Researcher: An isoleucine on a helix of the target sits at the heart of this site, touched by both chains of an antibody Fv. The target is an antitoxin from Pseudomonadota.

Target sequence: MSTVSLKDAKARLSAYVDEAIAGEFVTITRHGKPVAALVPLAAAEIARRALNRIRPSLTSHLQKFPGGEFERNSSPSRDVDL

Starting Fv: VH: QVQLQESGPGLVKPSETLSLTCTVSGFDIYNGFLHWVRQAPGKGLEWLGVIYMGNLAAYNTPFTSRLTISVDTSKNQFSLKLSSVTAADTAVYYCARLSIKGEAHWGQGTLVTVSS VL: EIVLTQSPDFQSVTPKEKVTITCRASQSVLKVLHWYQQKPDQSPKLLIKHASKLLSGIPSRFSGSGSGTDFTLTINSLEAEDAATYYCQQMLMLPITFGQGTKLEIK

Predicted starting complex, target first:
Amino acid sequence: MSTVSLKDAKARLSAYVDEAIAGEFVTITRHGKPVAALVPLAAAEIARRALNRIRPSLTSHLQKFPGGEFERNSSPSRDVDL
Amino acid sequence: QVQLQESGPGLVKPSETLSLTCTVSGFDIYNGFLHWVRQAPGKGLEWLGVIYMGNLAAYNTPFTSRLTISVDTSKNQFSLKLSSVTAADTAVYYCARLSIKGEAHWGQGTLVTVSS
Amino acid sequence: EIVLTQSPDFQSVTPKEKVTITCRASQSVLKVLHWYQQKPDQSPKLLIKHASKLLSGIPSRFSGSGSGTDFTLTINSLEAEDAATYYCQQMLMLPITFGQGTKLEIK
């Protein structure tokens, strides 16, 4: 696992993208604190699919109950609670 | 070194759940991309899915409704459950540690036959 | 889904000849393409990673080339022990996919 500052990542982005393509997780720091990462596409997709199963989006929740119980339901309109 | 070994029943009835376990040694199961791949008799390799860090799983599209991959870190094992099987699920099933960096360790494979 | 198409499906080959197997991807996989050998009743064995990098312990008669969509596995002087089925695999994107395989037999 590589760790680089945001400044160094900006200066050498192509090289760090090549490391990620080769399978490396490149952690980007800002003021010495980890804030983001460059990761292989397959790894990112694994994470996105797993997170979508575990934590459904707020948008999906807001759209699902157009018909009106405590949380509205079953009709397609968005009867959305915000 | 790194070794993977599949275990489970070789015969499963249609409509039931196929359940396999892969026992891993030589690396911490939490630090690997752990895959299931199958091969129907006389056919090519078909990727089923992967799990990473014990709970980050992704499944091939045809299997998303029937397939679950899970990990038991205390036993250094990961498992496959495939529900509602048919004869089309008859295959040799492999567990594997495959990294994007190009590491590849495969189990020996286990034949599962779906038959009445 | 990235489809990998190998050519030929099957080839009968005389020992010591040069063998070329191709793999074409339906879209660019950069260099994230691997080659496997599978002998009957055995699990797949990785030969070449990242298009061209030969794994330790694999004979130097094997080589790989290509990037993007067109890849080649070459066996420079075929040995009898090289009779097997060969698969390409991409790991750039999910789902991970394999080519349909190329079976090599000895004449």

How do they fit together?

Modeller: Every structure and binding outcome here is a computed prediction, not a measurement. H: and L: mark the binder's heavy and light chains, target residues have no prefix, and numbering is sequential along each chain.

That isoleucine is I46, surrounded by H:F33, H:V50, H:A58 and L:L94. Its helix runs from about L41 to R53, with CDR-L3 toward the start and CDR-H2 toward the end. Beside it, the stretch from I21 to F25 meets CDR-H3 and several neighbouring loops.

Researcher: What does L:M93R, in CDR-L3, do?

Modeller: Predicted binding is stronger, and this mutant becomes the running best. The methionine rests against L41. Arginine keeps that contact and also reaches E45 to form a salt bridge, while neighbouring L:L94 gains a backbone hydrogen bond to E45. A long side chain with a positive tip seems to suit a spot where a leucine lies beside a glutamate.

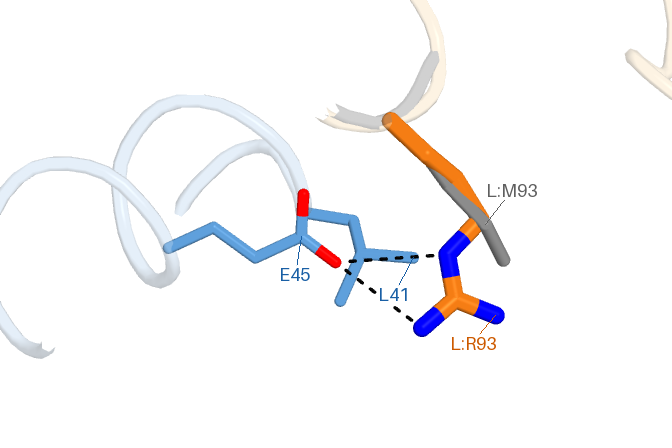
L:M93R with L41 and E45, the old binder laid onto the new pose, showing the old side chain in gray, the new one in orange and target residues in blue. Each close-up shows one of several predicted models, with close polar atoms joined by dashes; the description keeps to bonds found in a majority of the models.

Researcher: And H:Y59D, in CDR-H2?

Modeller: It comes out behind the running best in the prediction. The backbone hydrogen bond to R49 survives, but the tyrosine's contact with R53 goes, as does that of H:A58 with R49. An acid might look attractive near these arginines, yet it apparently cannot replace the ring's broad surface.

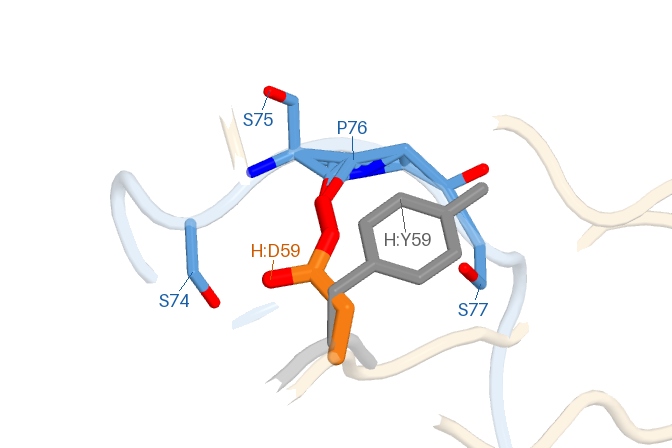
H:Y59D with target residues S74 to S77, the old binder laid onto the new pose.

Researcher: How does H:F33Y, in CDR-H1, fare?

Modeller: Computed binding is about the same, so the phenylalanine stays. It touches F25 and I46, whereas tyrosine holds only I46. The shared aromatic ring may be enough to do the job.

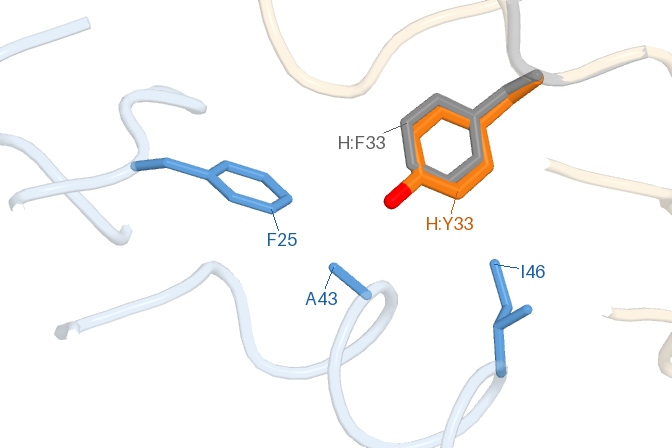
H:F33Y with F25, A43 and I46, the old binder superimposed on the new pose.

Researcher: What about H:G32S/L:P95S, in CDR-H1 and CDR-L3?

Modeller: The pair is computed to be favorable, and both changes join the running best. Position H:32 has no steady target contact as glycine or serine, and L:95 only grazes R49 as proline or serine. The contacts don't explain the gain, and neither change can be credited alone.

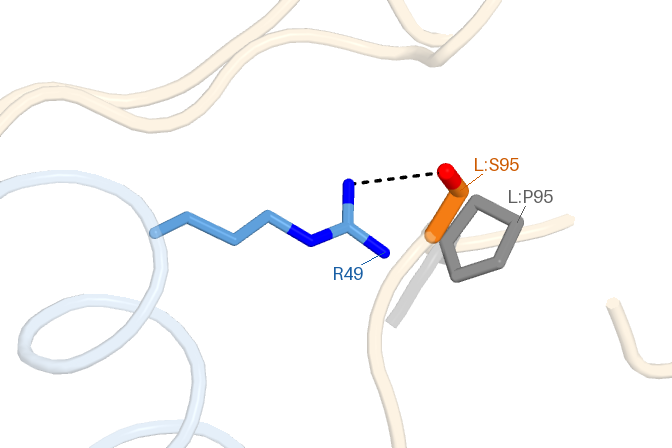
L:P95S beside target residue R49.

Researcher: What happens with H:I100F, in CDR-H3?

Modeller: Computed binding goes up, making this the running best. Isoleucine reaches G23 and P40. Phenylalanine keeps those and extends to F25, A42, A43 and I46, while L:L94 picks up a contact with A42. The larger ring probably fills the nonpolar surface between the target's loops and helix more completely.

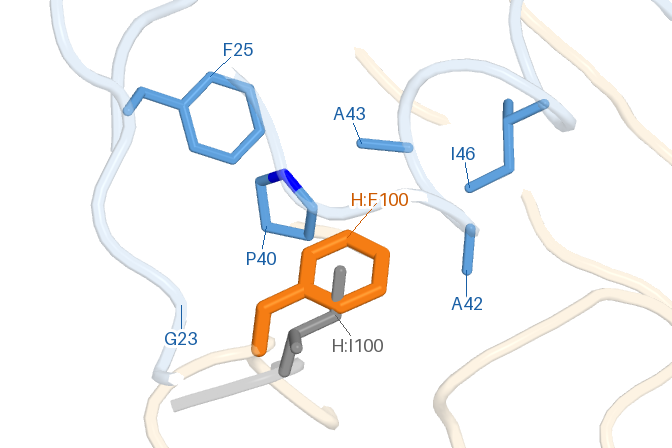
H:I100F among G23, F25, P40, A42, A43 and I46, the old binder laid onto the new pose.

Researcher: And H:M53L, in CDR-H2?

Modeller: The mutant comes out about level in the prediction and is not kept. Neither side chain touches the target steadily, so exchanging one nonpolar group for another presumably alters little at the interface.

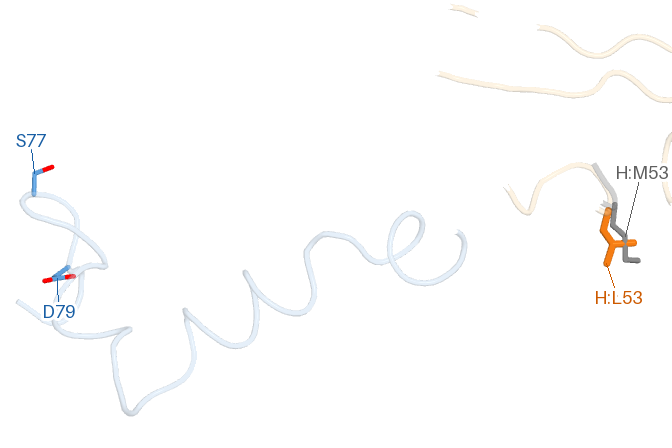
H:M53L with target residues S77 and D79.

Researcher: What does H:L56D do in that same loop?

Modeller: It is predicted to destabilize the complex, so leucine stays. Both residues touch A50, but with aspartate, H:Y59 loses its contact with R53, and the hydrogen bonds that the running best now makes to R49, through the L:L94 backbone and L:S95, disappear. A charge against alanine's methyl group is likely a poor match, and it may disturb how the binder sits along the helix.

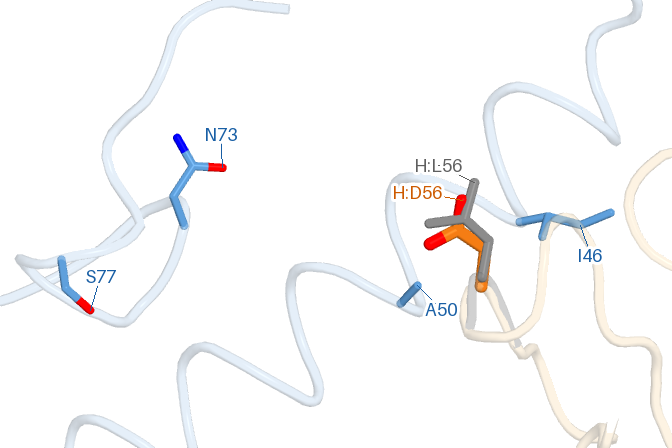
H:L56D with I46, A50, N73 and S77.

Researcher: How about its neighbour, with H:N55K?

Modeller: Predicted binding is essentially unchanged, and the running best stands. Asparagine just brushes R53, and lysine makes no lasting contact, so there seems to be little to lose in this exchange.

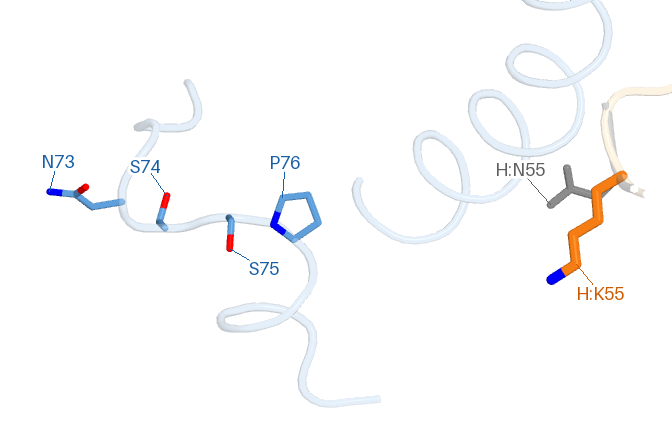
H:N55K with target residues N73 to P76.

Researcher: What comes of H:Y52N/H:F100D, in CDR-H2 and CDR-H3?

Modeller: Predicted binding is far weaker, and neither change is kept. Position H:52 has no steady contact before or after. At H:100, aspartate retains only P40 from the whole patch that the ring covers. The pose shifts, separating H:F33 from F25, breaking the backbone hydrogen bond of H:A57 to R53, and loosening H:K101 against E24. Putting a short, charged side chain on that nonpolar patch is the likely cause, although this mutant cannot separate the two changes.

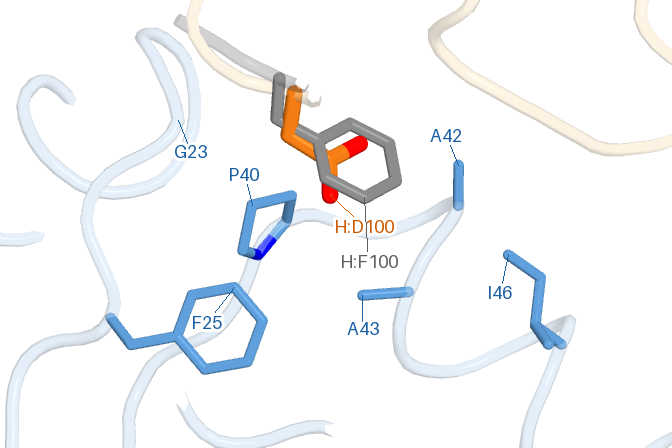
H:F100D with G23, F25, P40, A42, A43 and I46.

Researcher: What does H:F33Y do now, with H:F100 in place?

Modeller: It is again computed to be neutral and is left out. This time tyrosine touches both F25 and I46, as phenylalanine does. Elsewhere, L:L94 loses its contact with A42, and both it and L:S95 lose their hydrogen bonds to R49. That suggests those bonds are not decisive, and that their loss alone does not account for the H:L56D result.

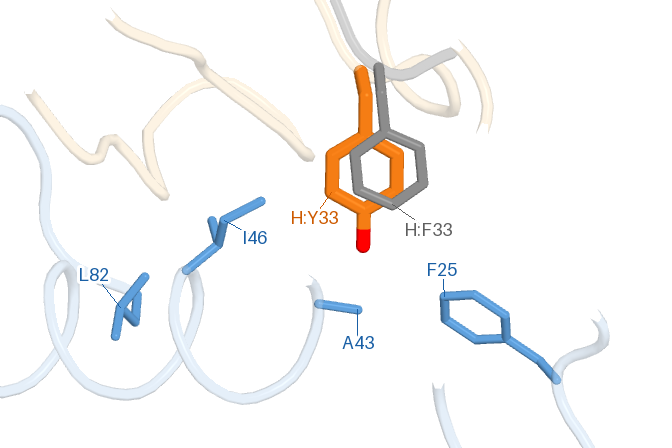
H:F33Y with F25, A43, I46 and L82.

Researcher: And a positive charge in CDR-H2, with H:L56K?

Modeller: Computed binding goes down sharply, and the change is dropped. Leucine lies against A50, but the lysine mutant has no reliably predicted pose, so its contacts cannot be read. Since charges of both signs fare worse than leucine, the position appears to prefer a nonpolar side chain.

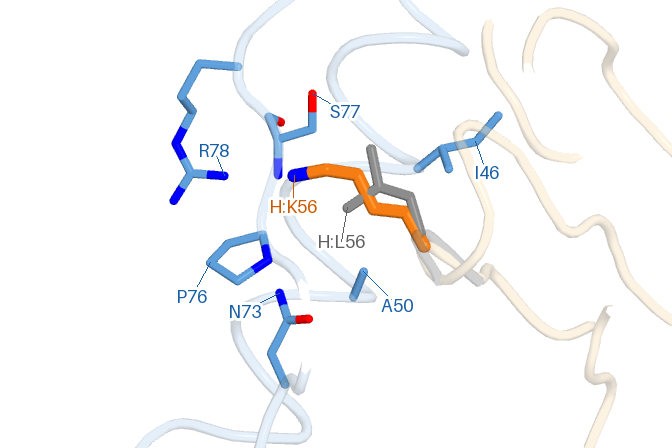
H:L56K with I46, A50, N73 and P76 to R78, the mutant laid onto the earlier design's pose.

Researcher: Back in CDR-L3, what about L:R93W?

Modeller: This change is computed to be unfavorable, so arginine remains. Tryptophan still leans on L41, but the contact and salt bridge with E45 are gone, along with the L:L94 backbone hydrogen bond to that glutamate. Bulk seems to be no substitute for the charge pair.

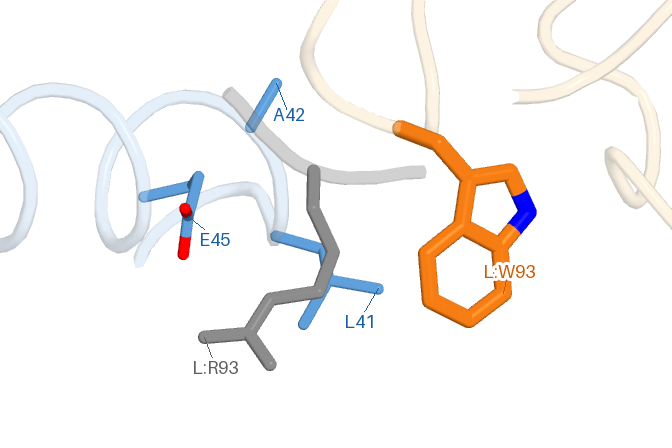
L:R93W beside L41, A42 and E45.

Researcher: How does L:L92M, next door, compare?

Modeller: Predicted binding holds about steady, and the leucine is retained. Methionine adds a contact with L41, while L:L94 loses its own with A42. The hydrogen bond from L:92 to A42 persists. It joins backbone to backbone, which may be why either side chain serves.

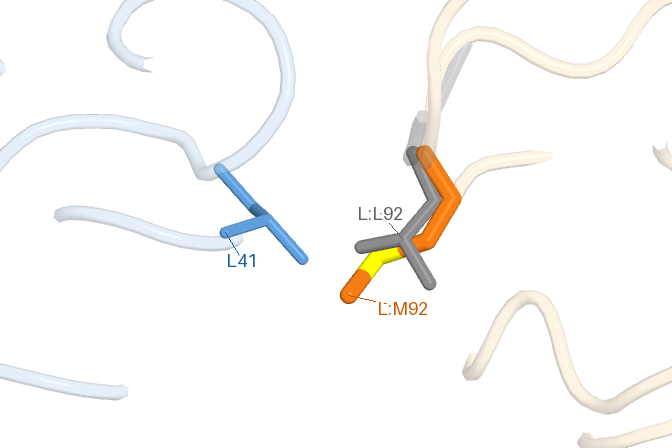
L:L92M beside target residue L41.

Researcher: What about H:N55T/L:R93L, in CDR-H2 and CDR-L3?

Modeller: The mutant comes out far behind in the prediction and is set aside. Threonine gives up the asparagine's faint touch on R53, and H:A57 loses its backbone hydrogen bond to that arginine. Leucine at L:93 keeps L41 but cannot form the salt bridge, and the L:L94 backbone bond to E45 goes too. Losing E45 fits the tryptophan result, but either change could contribute to a fall this large.

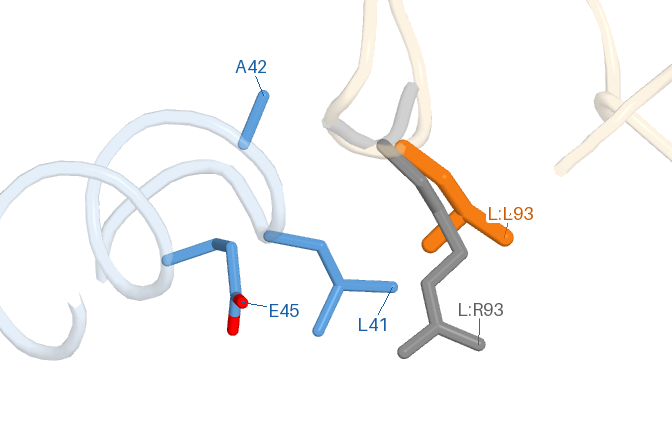
L:R93L with L41, A42 and E45.

Researcher: And L:R93G on its own?

Modeller: It is predicted to destabilize the complex greatly, so it is not adopted. Glycine has no side chain to cover L41 or pair with E45 as arginine does, and it may also make the loop more flexible. That is inference, because the mutant's pose is too uncertain to show contacts.

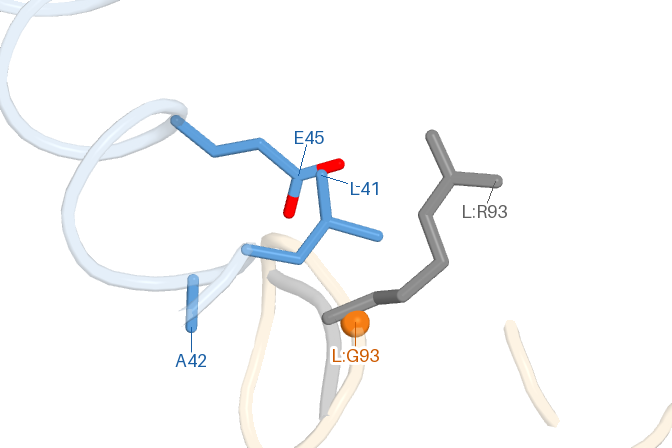
L:R93G with L41, A42 and E45, the mutant laid onto the earlier design's pose.

Researcher: What does H:K101F, in CDR-H3, do?

Modeller: Predicted binding is weaker, and lysine stays. Both side chains lie against G23 and E24, but only lysine forms a salt bridge with E24. Adjacent positions can thus need different chemistry: a ring suits the nonpolar patch under H:100, while H:101 faces an acid and appears to need its charge.

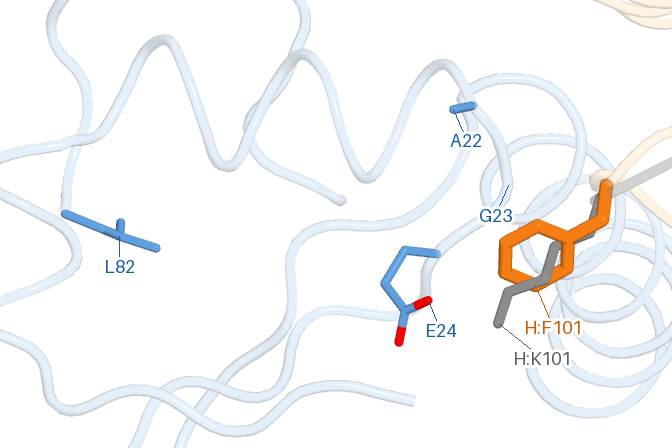
H:K101F with A22, G23, E24 and L82.

Researcher: Which design is best overall?

Modeller: It is the one carrying H:G32S/H:I100F/L:M93R/L:P95S. Its predicted binding is far stronger than that of the starting Fv, and its interface is modelled with confidence.

Its sequence: VH: QVQLQESGPGLVKPSETLSLTCTVSGFDIYNSFLHWVRQAPGKGLEWLGVIYMGNLAAYNTPFTSRLTISVDTSKNQFSLKLSSVTAADTAVYYCARLSFKGEAHWGQGTLVTVSS VL: EIVLTQSPDFQSVTPKEKVTITCRASQSVLKVLHWYQQKPDQSPKLLIKHASKLLSGIPSRFSGSGSGTDFTLTINSLEAEDAATYYCQQMLRLSITFGQGTKLEIK

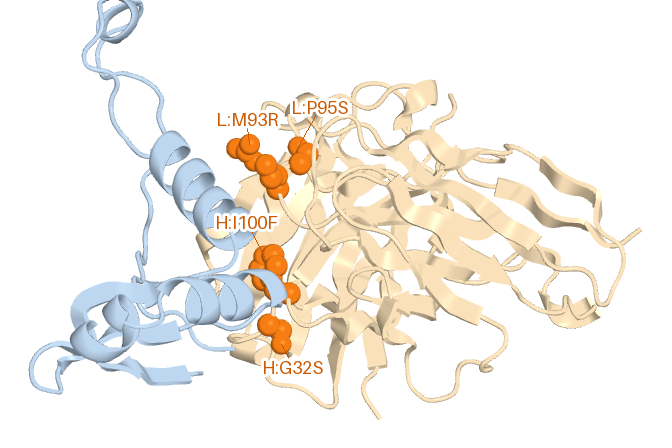
The whole final complex, with the target in pale blue, the binder in pale orange and the side chains that differ from the start as orange spheres.

Researcher: So what does this target want from a binder?

Modeller: The predictions favor a nonpolar centre flanked by positive charges that meet the target's glutamates. In the centre, phenylalanine at H:100 spans the patch from G23 and F25 across P40 to I46. Around I46 sit H:V50, H:A58, L:L94 and an aromatic ring at H:33, either phenylalanine or tyrosine. On the flanks, arginine at L:93 covers L41 and pairs with E45, and lysine at H:101 pairs with E24.

Farther along the helix, they favor leucine at H:56 against A50 and tyrosine at H:59 against R53, while backbone hydrogen bonds reach A42, E45, R49 and R53. The serines at H:32 and L:95 are favored as a pair, for no clear structural reason, and H:M53L, H:N55K and L:L92M are each tolerated.

The predictions argue against a charge of either sign at H:56, aspartate at H:59 and probably at H:100, and giving up the salt bridge at L:93 or H:101, even for a large aromatic side chain.